Recognition of a Reelin domain-containing protein by an antibody Fv

The target is a Reelin domain-containing protein with this sequence: MISKLLVALVLCWGVQSFPDGAPIDTCVKERQNQPNHGQHRTQPISSLPYRVVASSMLFGPNTPITVTIEGAETFKGFFLQARSIDTDQWIGTWENAPNTTIHPECSSITHADPKEKLRAVLLWRAPPDAQGRVYFTGTVLKNYSTFWSNLIAEAPQDAAQLQILG

The starting binder is an antibody Fv with these heavy-chain and light-chain variable domains: VH: QVQLQESGGGLVQPRGSLKLSCAASGFTTNNVLMNWVRQAPGKGLEWVARIVHIFGDVATYYADSVRDRFTISRDDSQSMLYLQMNNLKTEDTGIYYCVRKYLSIPPEYWGQGTTLTVSS VL: DIQLTQSPSSLAVSAGEKVTMNCKSSQNLSTGDNKYTYLAWYRQKPGQSPKLLIYWDSTRASGVPDRFTGSGSGTDFTLTISSVQAEDLAVYYCKQTIKGITFGGGTKLEIK

Predicted starting complex, target first:
């Protein structure tokens, strides 16, 4: 007779790689936005094979902003959070997208599957009662041992609109 | 390790001007949030000004008590943060701290403080 | 405009005793759907600059001993020191960052 306790223990002790997305505590630990991948460390920014680009940094009430991750190489995972430039606090919400998980508690969105991806298009929406400037930060993972953390989404080619307030 | 050192404090008469400096070592200039925080003698902490640098864009913010009198600025080539203070009042007397952190990362770093005295 | 009121303004305890101090905000310090509260605690030892102890109301900063515990919700927050040590002689400040930046008036802790 096999104990139900033994089966439950096996199911609870999973892999630390987060193939189904980053857990919520990724937002609050000292190593924010970084996966806990043992001795593996973030890659140099100079080696980043992806672009993470936001369609705008300016928002008014309910303003939508698209954040795109893409490059010549595939990636298996990502974790992005949105923060106010003005206060450095979490702000706004993400809209649901296929194969993503949203953590509203820290205005973040992560992958929900371990599949290789060439592109992710994510939609962020400003609060209904605020205006200001937002930035997007996080991690893109090529695989378990290879990831780039503390990325900040770039402004688009029309970044001149980001100089409006000084 | 990261080290911050304020300088430029001193004794100034009311309506005078003074420029505070904060030098950093071990701290990069990109994607940082920087503040000045002051503390009047025997009193609590008061936020004064904030500057944020992201993608070459610079945003500045001021407490109401200092708006239009104080200007926060930076010189990335020298890793310096400045506070230009004009039209000083006796209420501006206190210790001024430089506070820096990288965006989105919890640890923050405080300097030792520099003292401003505004009196006639 | 958010006001933070700390109480008591000062207290004195013996080493090893438990200390509780409070911070009350004029407004809720949480936003939207997130569960995190933009309330921090700082310790300022005599003659030193402030040091961050607690952020997001209950998260210890790196290197902060387990005897420091932050708690609270909404508008009422508490810093607890479970067994006070001589080195805890300081003034303690709360800070909010949900709208602008505001510090409380401080609580002075003395060790008998």
């Amino acid at each position: 007779m096999i104990s139900k306790l033994l089966v439950a223990l096996v199911l609870c002790w999973g892999v630390q790689s987060f193939p189904d997305g980053a857990p919520i505590d990724t937002c609050v630990k000292e190593r924010q936005n970084q996966p806990n991948h043992g001795q593996h460390r973030t890659q140099p920014i100079s080696s980043l094979p992806y672009r993470v680009v936001a369609s705008s940094m300016l928002f008014g009430p309910n303003t939508p902003i698209t954040v795109t991750i893409e490059g010549a190489e595939t990636f298996k995972g990502f974790f992005l959070q949105a923060r106010s430039i003005d206060t450095d606090q979490w702000i706004g919400t993400w809209e649901n997208a296929p194969n993503t998980t949203i953590h509203p508690e820290c205005s973040s969105i992560t992958h929900a599957d371990p599949k290789e991806k060439l592109r992710a298009v994510l939609l962020w929406r400003a609060p209904p009662d605020a205006q200001g400037r937002v930035y997007f930060t996080g991690t893109v993972l090529k695989n378990y041992s290879t990831f780039w953390s503390n990325l900040i989404a770039e402004a688009p080619q029309d970044a001149a609109q980001l100089q409006i307030l000084g | 390790q990261v080290q911050l050192q304020e300088s430029g404090g001193g004794l100034v008469q009311p309506r005078g001007s003074l420029k505070l400096s904060c030098a950093a070592s071990g701290f990069t200039t990109n994607n940082v949030l920087m503040n000045w925080v002051r503390q009047a003698p025997g009193k609590g902490l008061e936020w004064v000004a904030r500057i944020v640098h992201i993608f070459g864009d610079v945003a500045t913010y001021y407490a109401d008590s200092v708006r239009d009198r104080f200007t926060i600025s930076r010189d990335d080539s020298q890793s310096m943060l400045y506070l230009q203070m004009n039209n000083l009042k006796t209420e501006d007397t206190g210790i001024y701290y430089c506070v820096r952190k990288y965006l989105s990362i919890p640890p923050e770093y405080w300097g030792q403080g520099t003292t401003l005295t505004v009196s006639s | 405009d958010i006001q933070l009121t700390q109480s008591p303004s000062s207290l004195a305890v013996s080493a090893g005793e438990k200390v509780t101090m409070n911070c009350k905000s004029s407004q809720n310090l949480s936003t939207g759907d997130n569960k995190y509260t933009y309330l921090a605690w700082y310790r300022q030892k005599p003659g030193q600059s402030p040091k961050l102890l607690i952020y997001w109301d209950s998260t210890r900063a790196s290197g902060v001993p387990d005897r420091f515990t932050g708690s609270g919700s909404g508008t009422d927050f508490t810093l607890t020191i479970s067994s006070v040590q001589a080195e805890d002689l300081a003034v303690y400040y709360c800070k909010q960052t949900i709208k602008g930046i505001t510090f409380g008036g401080g609580t002075k802790l003395e060790i008998k």

The site on the target centres on an acidic loop bearing Asp86 and Asp88. The heavy chain meets this loop, Arg83 and a hydrophobic patch of Met57, Ile85, Tyr135 and Ile152, while the light chain covers Val28, Gln89, Trp90 and Glu105. Numbering is sequential along each chain and follows no antibody scheme. All structures and effects here are computed, not measured. Each variant is compared with its parent, the best design so far.

1. For heavy-chain L103E/light-chain I98H, predicted affinity is sharply down. In the parent, Leu103 of CDR-H3 lies against target Tyr135 and Ile152, whereas Ile98 of CDR-L3 has no stable partner. Burying a carboxylate in that hydrophobic patch is a plausible cost, but the variant cannot be placed reliably and the substitutions are not separated. The parent stays.

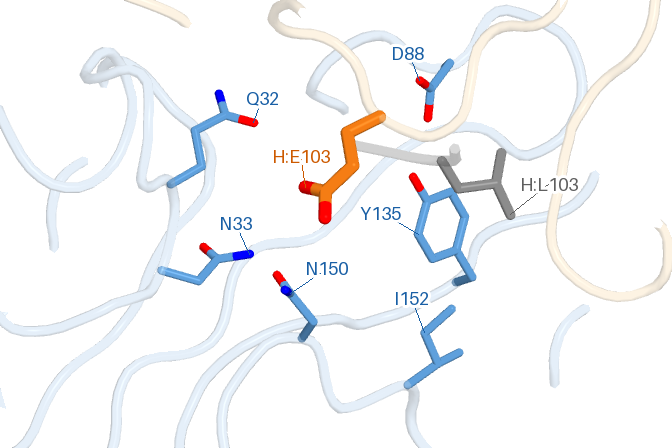
Heavy-chain L103E is laid onto the parent's pose near target Tyr135 and Ile152, with the old side chain gray, the new one orange and target residues blue. In every panel, a dashed line is a polar contact in that particular model; only those that persist from model to model count as bonds in the text.

2. Once heavy-chain D57E/light-chain Y38P is in the sequence, predicted affinity is higher. Asp57 of CDR-H2 only grazes the target, and glutamate finds no lasting contact. In CDR-L1, Pro38 still meets target Gln89 but gives up the tyrosine's hydrogen bond to the Trp90 backbone. Elsewhere, heavy-chain Ile105 and Pro107 reach target Asn150 and Glu30, and light-chain Tyr55 bonds to the target Val28 backbone, suggesting that the loops settle differently. Both substitutions are carried forward.

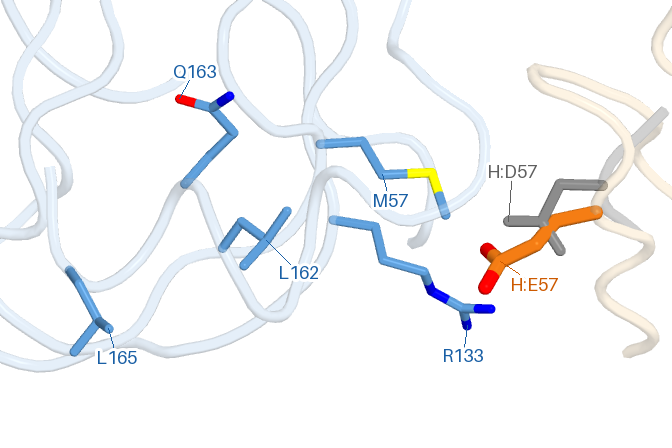
Heavy-chain D57E is shown with target Arg133, Leu162 and Leu165.

3. Heavy-chain F55L is predicted to strengthen binding to the target. Phe55 of CDR-H2 lies along target Ile152, Ala153 and Glu154; leucine keeps Ile152 and exchanges the others for Met57. The smaller, branched side chain probably fits this hydrophobic patch better than a flat ring. This variant becomes the parent.

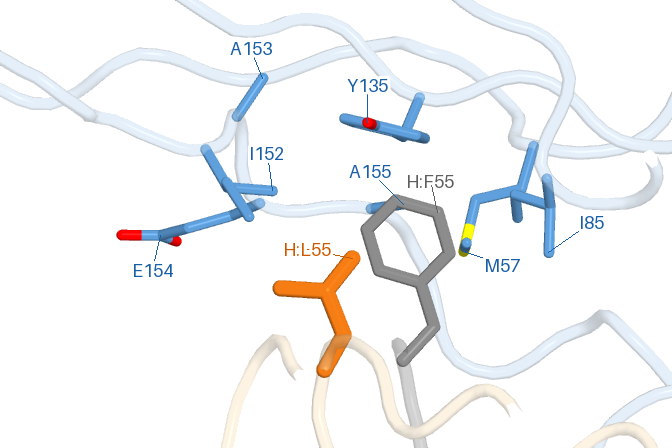
Heavy-chain F55L is shown with target Met57, Ile152, Ala153 and Glu154.

4. With heavy-chain L33I/light-chain P38I, computed affinity is far down. In the parent, Leu33 of CDR-H1 rests against target Asp88, and Pro38 against target Gln89. Isoleucine branches close to the backbone and could disturb either fit, but no trustworthy pose is available to show how. Neither substitution is kept.

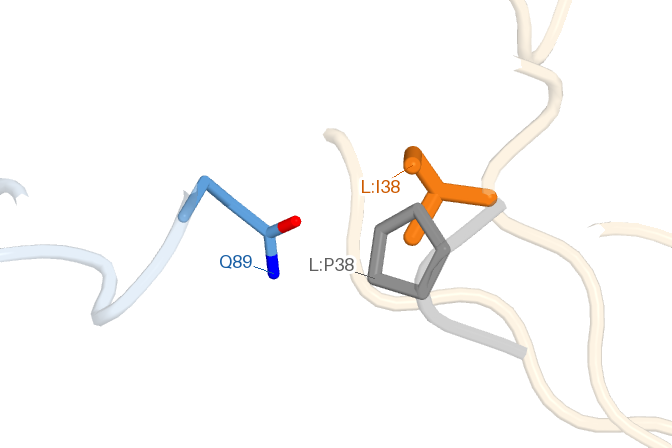
Light-chain P38I is shown with target Gln89.

5. Once heavy-chain S104E/light-chain Y55L is in place, expected affinity is lower. Ser104 of CDR-H3 sits against target Arg83, yet glutamate moves to Asn150 instead of pairing with the arginine. Framework Leu55, lacking the tyrosine hydroxyl, loses the bond to the target Val28 backbone. Either loss could account for the result, and the parent stands.

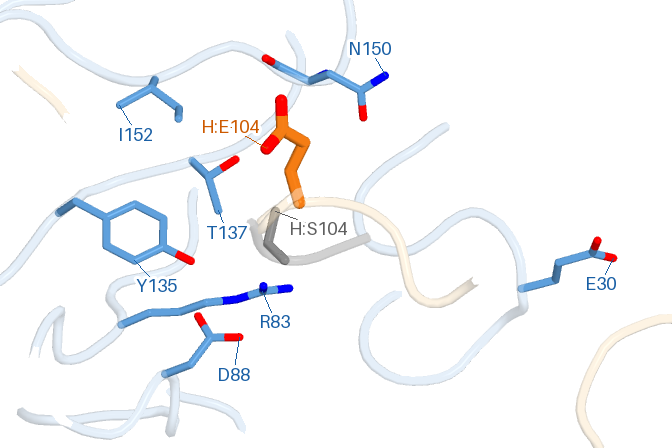
Heavy-chain S104E is shown with target Arg83, Tyr135 and Asn150.

6. Heavy-chain P106E leaves predicted binding essentially unchanged. The CDR-H3 proline's contact with target Glu30 gives way to a glancing approach to Arg83, and light-chain Trp56 loses target Val28. The opposite charges form no salt bridge in this model, and the variant is set aside.

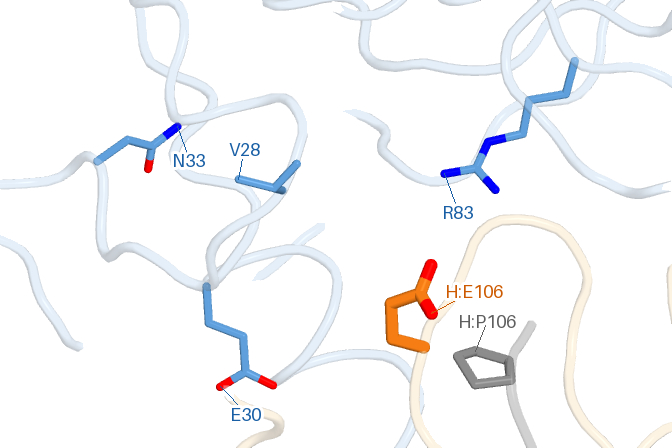
Heavy-chain P106E is shown with target Val28, Glu30 and Arg83.

7. For heavy-chain V58S/P106E, predicted affinity is up. Glu106 now forms a salt bridge with target Arg83 and rests against Gln32, while heavy-chain Ser104 gains a hydrogen bond to target Thr137. In CDR-H2, Val58 only brushes target Leu162, and serine has no steady partner. Since P106E alone is neutral, V58S appears to help indirectly, either by itself or by letting the bridge form. Both enter the parent.

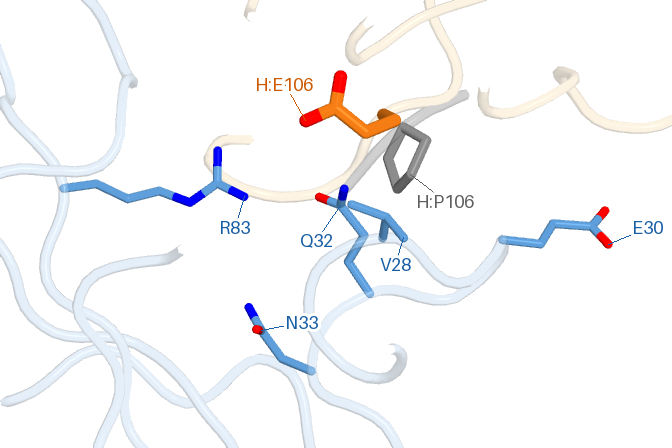
Heavy-chain P106E is shown with target Glu30, Gln32 and Arg83.

8. Once heavy-chain L103M/I105G is in the sequence, modelled affinity is lower. Met103 preserves the leucine's contact with target Tyr135 and adds backbone hydrogen bonds to Arg83 and Tyr135. However, Gly105 loses the isoleucine's packing against target Asn150, and the intervening Ser104 loses its bonds to target Tyr135 and Thr137. The new bonds apparently do not repay this rearrangement, so the parent is retained.

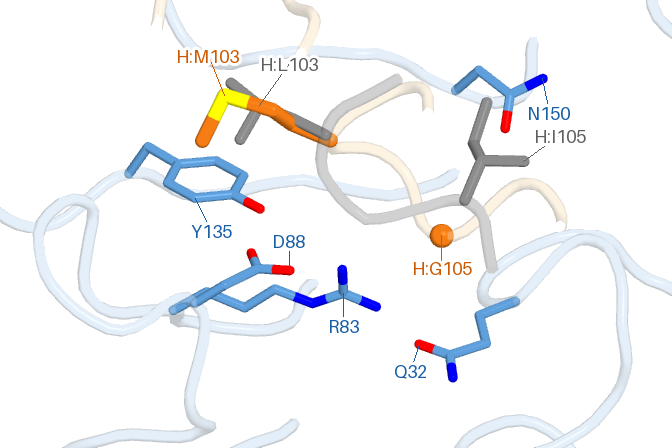
Heavy-chain L103M/I105G is shown with target Arg83, Tyr135 and Asn150.

9. Heavy-chain S104H/light-chain Y55R is predicted to weaken binding. His104 hydrogen-bonds to target Asn33, and Arg55 to the target backbone at Val28 and Lys29, which this parent's tyrosine merely skims. Against that, the serine's backbone bonds to target Asp88 and Tyr135 disappear, as do its bond to Thr137 and the heavy-chain Glu106 salt bridge. The larger ring may displace CDR-H3. The parent stays.

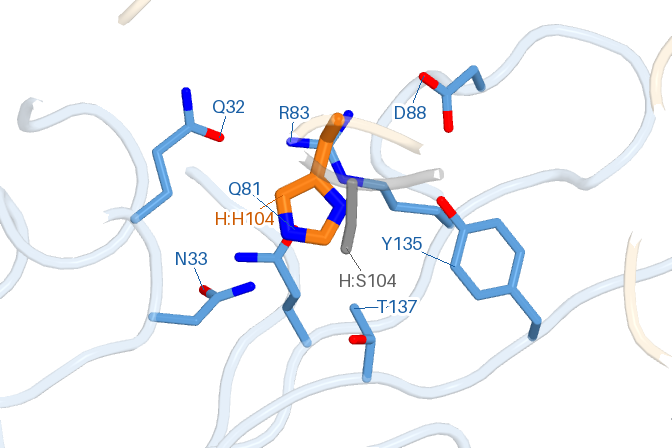
Heavy-chain S104H is shown with target Gln32, Asn33, Arg83 and Thr137.

10. With heavy-chain S104D/light-chain S62R, predicted affinity is steeply down. Arg62 of CDR-L2 turns a hydrogen bond with target Glu30 into a salt bridge, but Asp104 abandons the serine's whole network and only grazes target Asn150. Repulsion from target Asp88 and the cost of stripping water from a carboxylate are possible causes. Both substitutions are dropped.

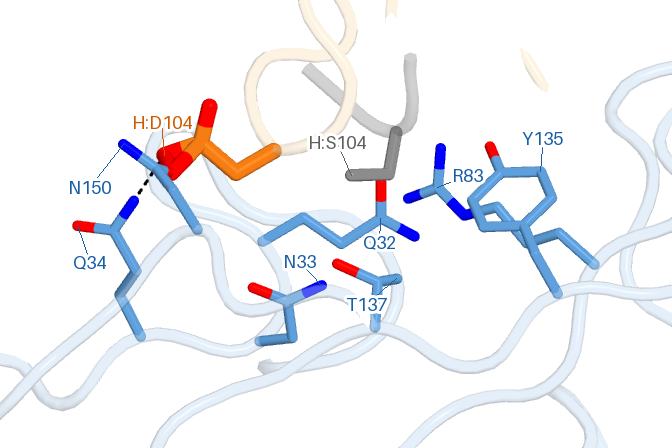
Heavy-chain S104D is shown with target Arg83, Tyr135, Thr137 and Asn150.

11. Once light-chain P38Q is introduced, computed affinity is much lower. Glutamine touches target Gln89 as proline does, but other light-chain contacts vanish: Tyr36 leaves target Val28, and Ser62 and Thr97 lose their hydrogen bonds to target Glu30 and Gln89. Position 38 therefore seems to influence how the surrounding loops sit. Proline is retained.

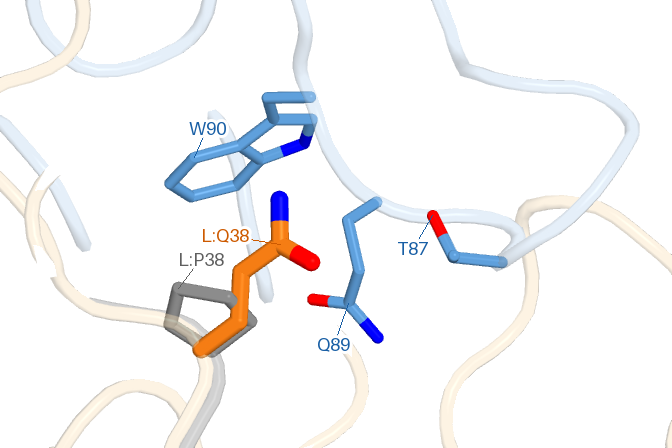
Light-chain P38Q is shown with target Thr87, Gln89 and Trp90, the parent laid onto the variant's pose.

12. Heavy-chain E106N/light-chain T59N leaves modelled binding about the same. Asn106 trades the salt bridge with target Arg83 for a hydrogen bond to the Val28 backbone, and Asn59 of CDR-L2 meets target Val28 more fully than threonine does. Heavy-chain Ser104 loses target Thr137, while heavy-chain Pro107 gains target Glu30. Gains and losses seem to cancel, and the parent stands.

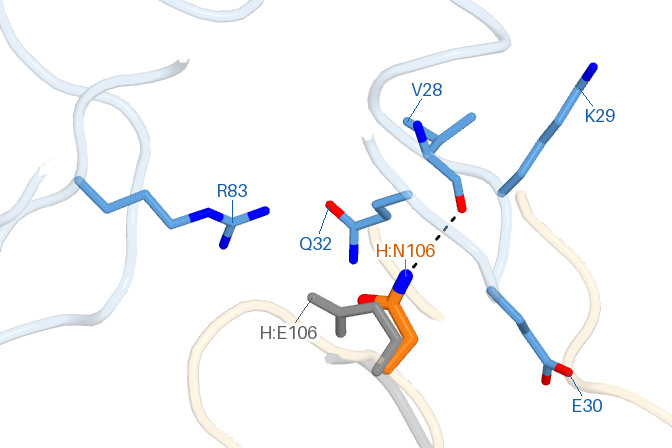
Heavy-chain E106N is shown with target Val28, Gln32 and Arg83.

13. For heavy-chain L33M/S104G/I105K with light-chain G100L, predicted affinity is up. Met33 extends the leucine's contact with target Asp88 to Thr87, which Leu100 of CDR-L3 now touches lightly. Gly104 gives up target Thr137 but bonds through its backbone to Arg83, Asp88 and Tyr135, suggesting that close approach matters more here than a side chain. Lys105 replaces packing against target Asn150 with loose contacts among nearby polar residues. All four are carried forward, though none can be credited alone.

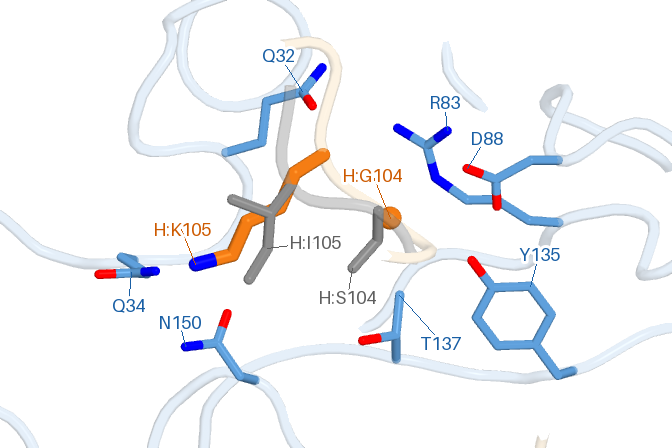
Heavy-chain S104G/I105K is shown with target Arg83, Asp88, Tyr135 and Asn150.

14. Once heavy-chain R50L/light-chain D33T is in the sequence, expected affinity is lower. Leu50 of CDR-H2 touches target Asp86 but cannot supply the arginine's hydrogen bond to its backbone, and heavy-chain Tyr61 loses its own bond to that residue. In CDR-L1, Thr33 settles against target Thr93, whereas aspartate skims Pro104 and Glu105. Lost hydrogen bonding to the acidic loop is the likelier cause. Neither substitution is kept.

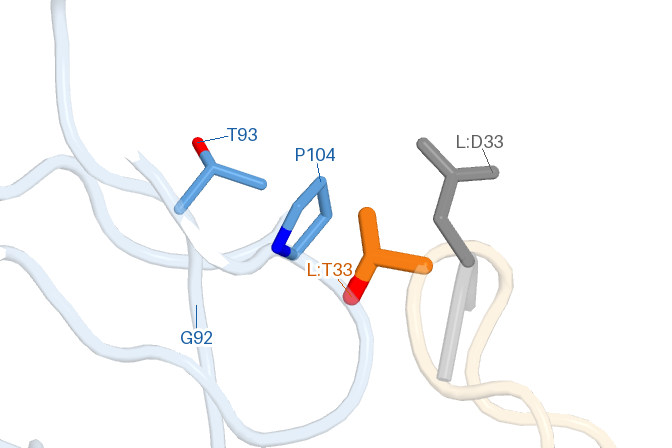
Light-chain D33T is shown with target Gly92, Thr93 and Pro104.

15. Heavy-chain A59V/light-chain I98L is predicted to strengthen binding. Ala59 of CDR-H2 scarcely reaches target Leu162, whereas valine fits against both Leu162 and Arg133. Nearby, heavy-chain Val52 and Glu57 pick up target Ile85 and Ala159. Light-chain position 98 only brushes target Thr87 with either side chain, so fuller packing around CDR-H2 is the more plausible explanation, though it is not isolated. The pair joins the parent.

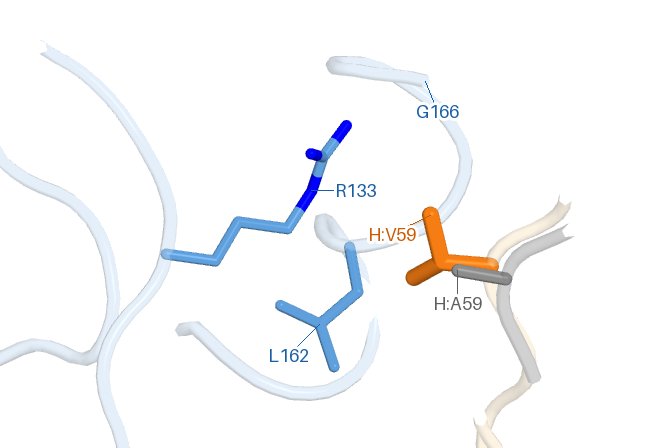
Heavy-chain A59V is shown with target Arg133, Leu162 and Gly166.

16. With heavy-chain V59T/light-chain D33N, predicted affinity is about level. Threonine, similar to valine in shape, adds a hydrogen bond to target Arg133 but lets go of Leu162, and Asn33 loosens the aspartate's contact with target Pro104. The polar gain may simply offset the lost packing. The parent stays.

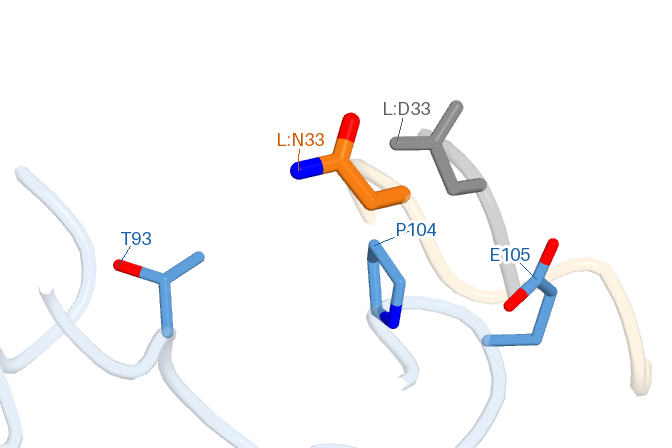
Light-chain D33N is shown with target Thr93, Pro104 and Glu105.

The best design overall is variant 15, predicted to bind far better than the starting Fv. It carries heavy-chain L33M/F55L/D57E/V58S/A59V/S104G/I105K/P106E and light-chain Y38P/I98L/G100L.

Its sequence is: VH: QVQLQESGGGLVQPRGSLKLSCAASGFTTNNVMMNWVRQAPGKGLEWVARIVHILGESVTYYADSVRDRFTISRDDSQSMLYLQMNNLKTEDTGIYYCVRKYLGKEPEYWGQGTTLTVSS VL: DIQLTQSPSSLAVSAGEKVTMNCKSSQNLSTGDNKYTPLAWYRQKPGQSPKLLIYWDSTRASGVPDRFTGSGSGTDFTLTISSVQAEDLAVYYCKQTLKLITFGGGTKLEIK

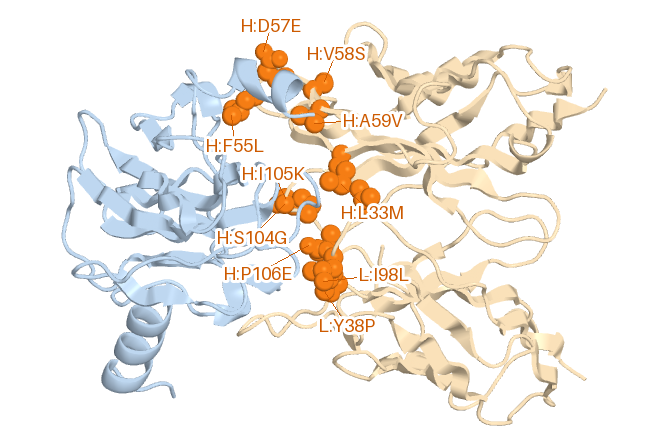
The whole final complex is shown with the target pale blue, the binder pale orange and side chains that differ from the start as orange spheres.

Against this target, the predictions favor aliphatic side chains over the hydrophobic patch: heavy-chain Val52, Ile54, Leu55 and Leu103, with Val59 extending to target Arg133 and Leu162. They favor polar partners for the acidic loop, where heavy-chain Arg50 and Tyr61 hydrogen-bond to target Asp86 and heavy-chain Lys101 pairs with target Asp88. In CDR-H3, glycine or serine at 104 lets the backbone bond to target Asp88 and Tyr135. In the final model, heavy-chain Lys105 also bonds to target Asn150 and Glu106 bridges to target Arg83, although a variant lacking that bridge fares about as well. On the light chain, the favored arrangement has aromatic Tyr36 and Trp56 against target Val28 and Trp90, and proline at 38.

The clearest substitution to avoid is glutamine at light-chain 38. The predictions also disfavor variants with acidic or bulky residues at heavy-chain 104, glutamate at heavy-chain 103 or leucine at heavy-chain 50, as well as the pairs heavy-chain L103M/I105G and heavy-chain L33I/light-chain P38I, though none of these substitutions is tested alone. A new hydrogen bond or salt bridge is not expected to help when it comes at the cost of the backbone bonds at heavy-chain 104.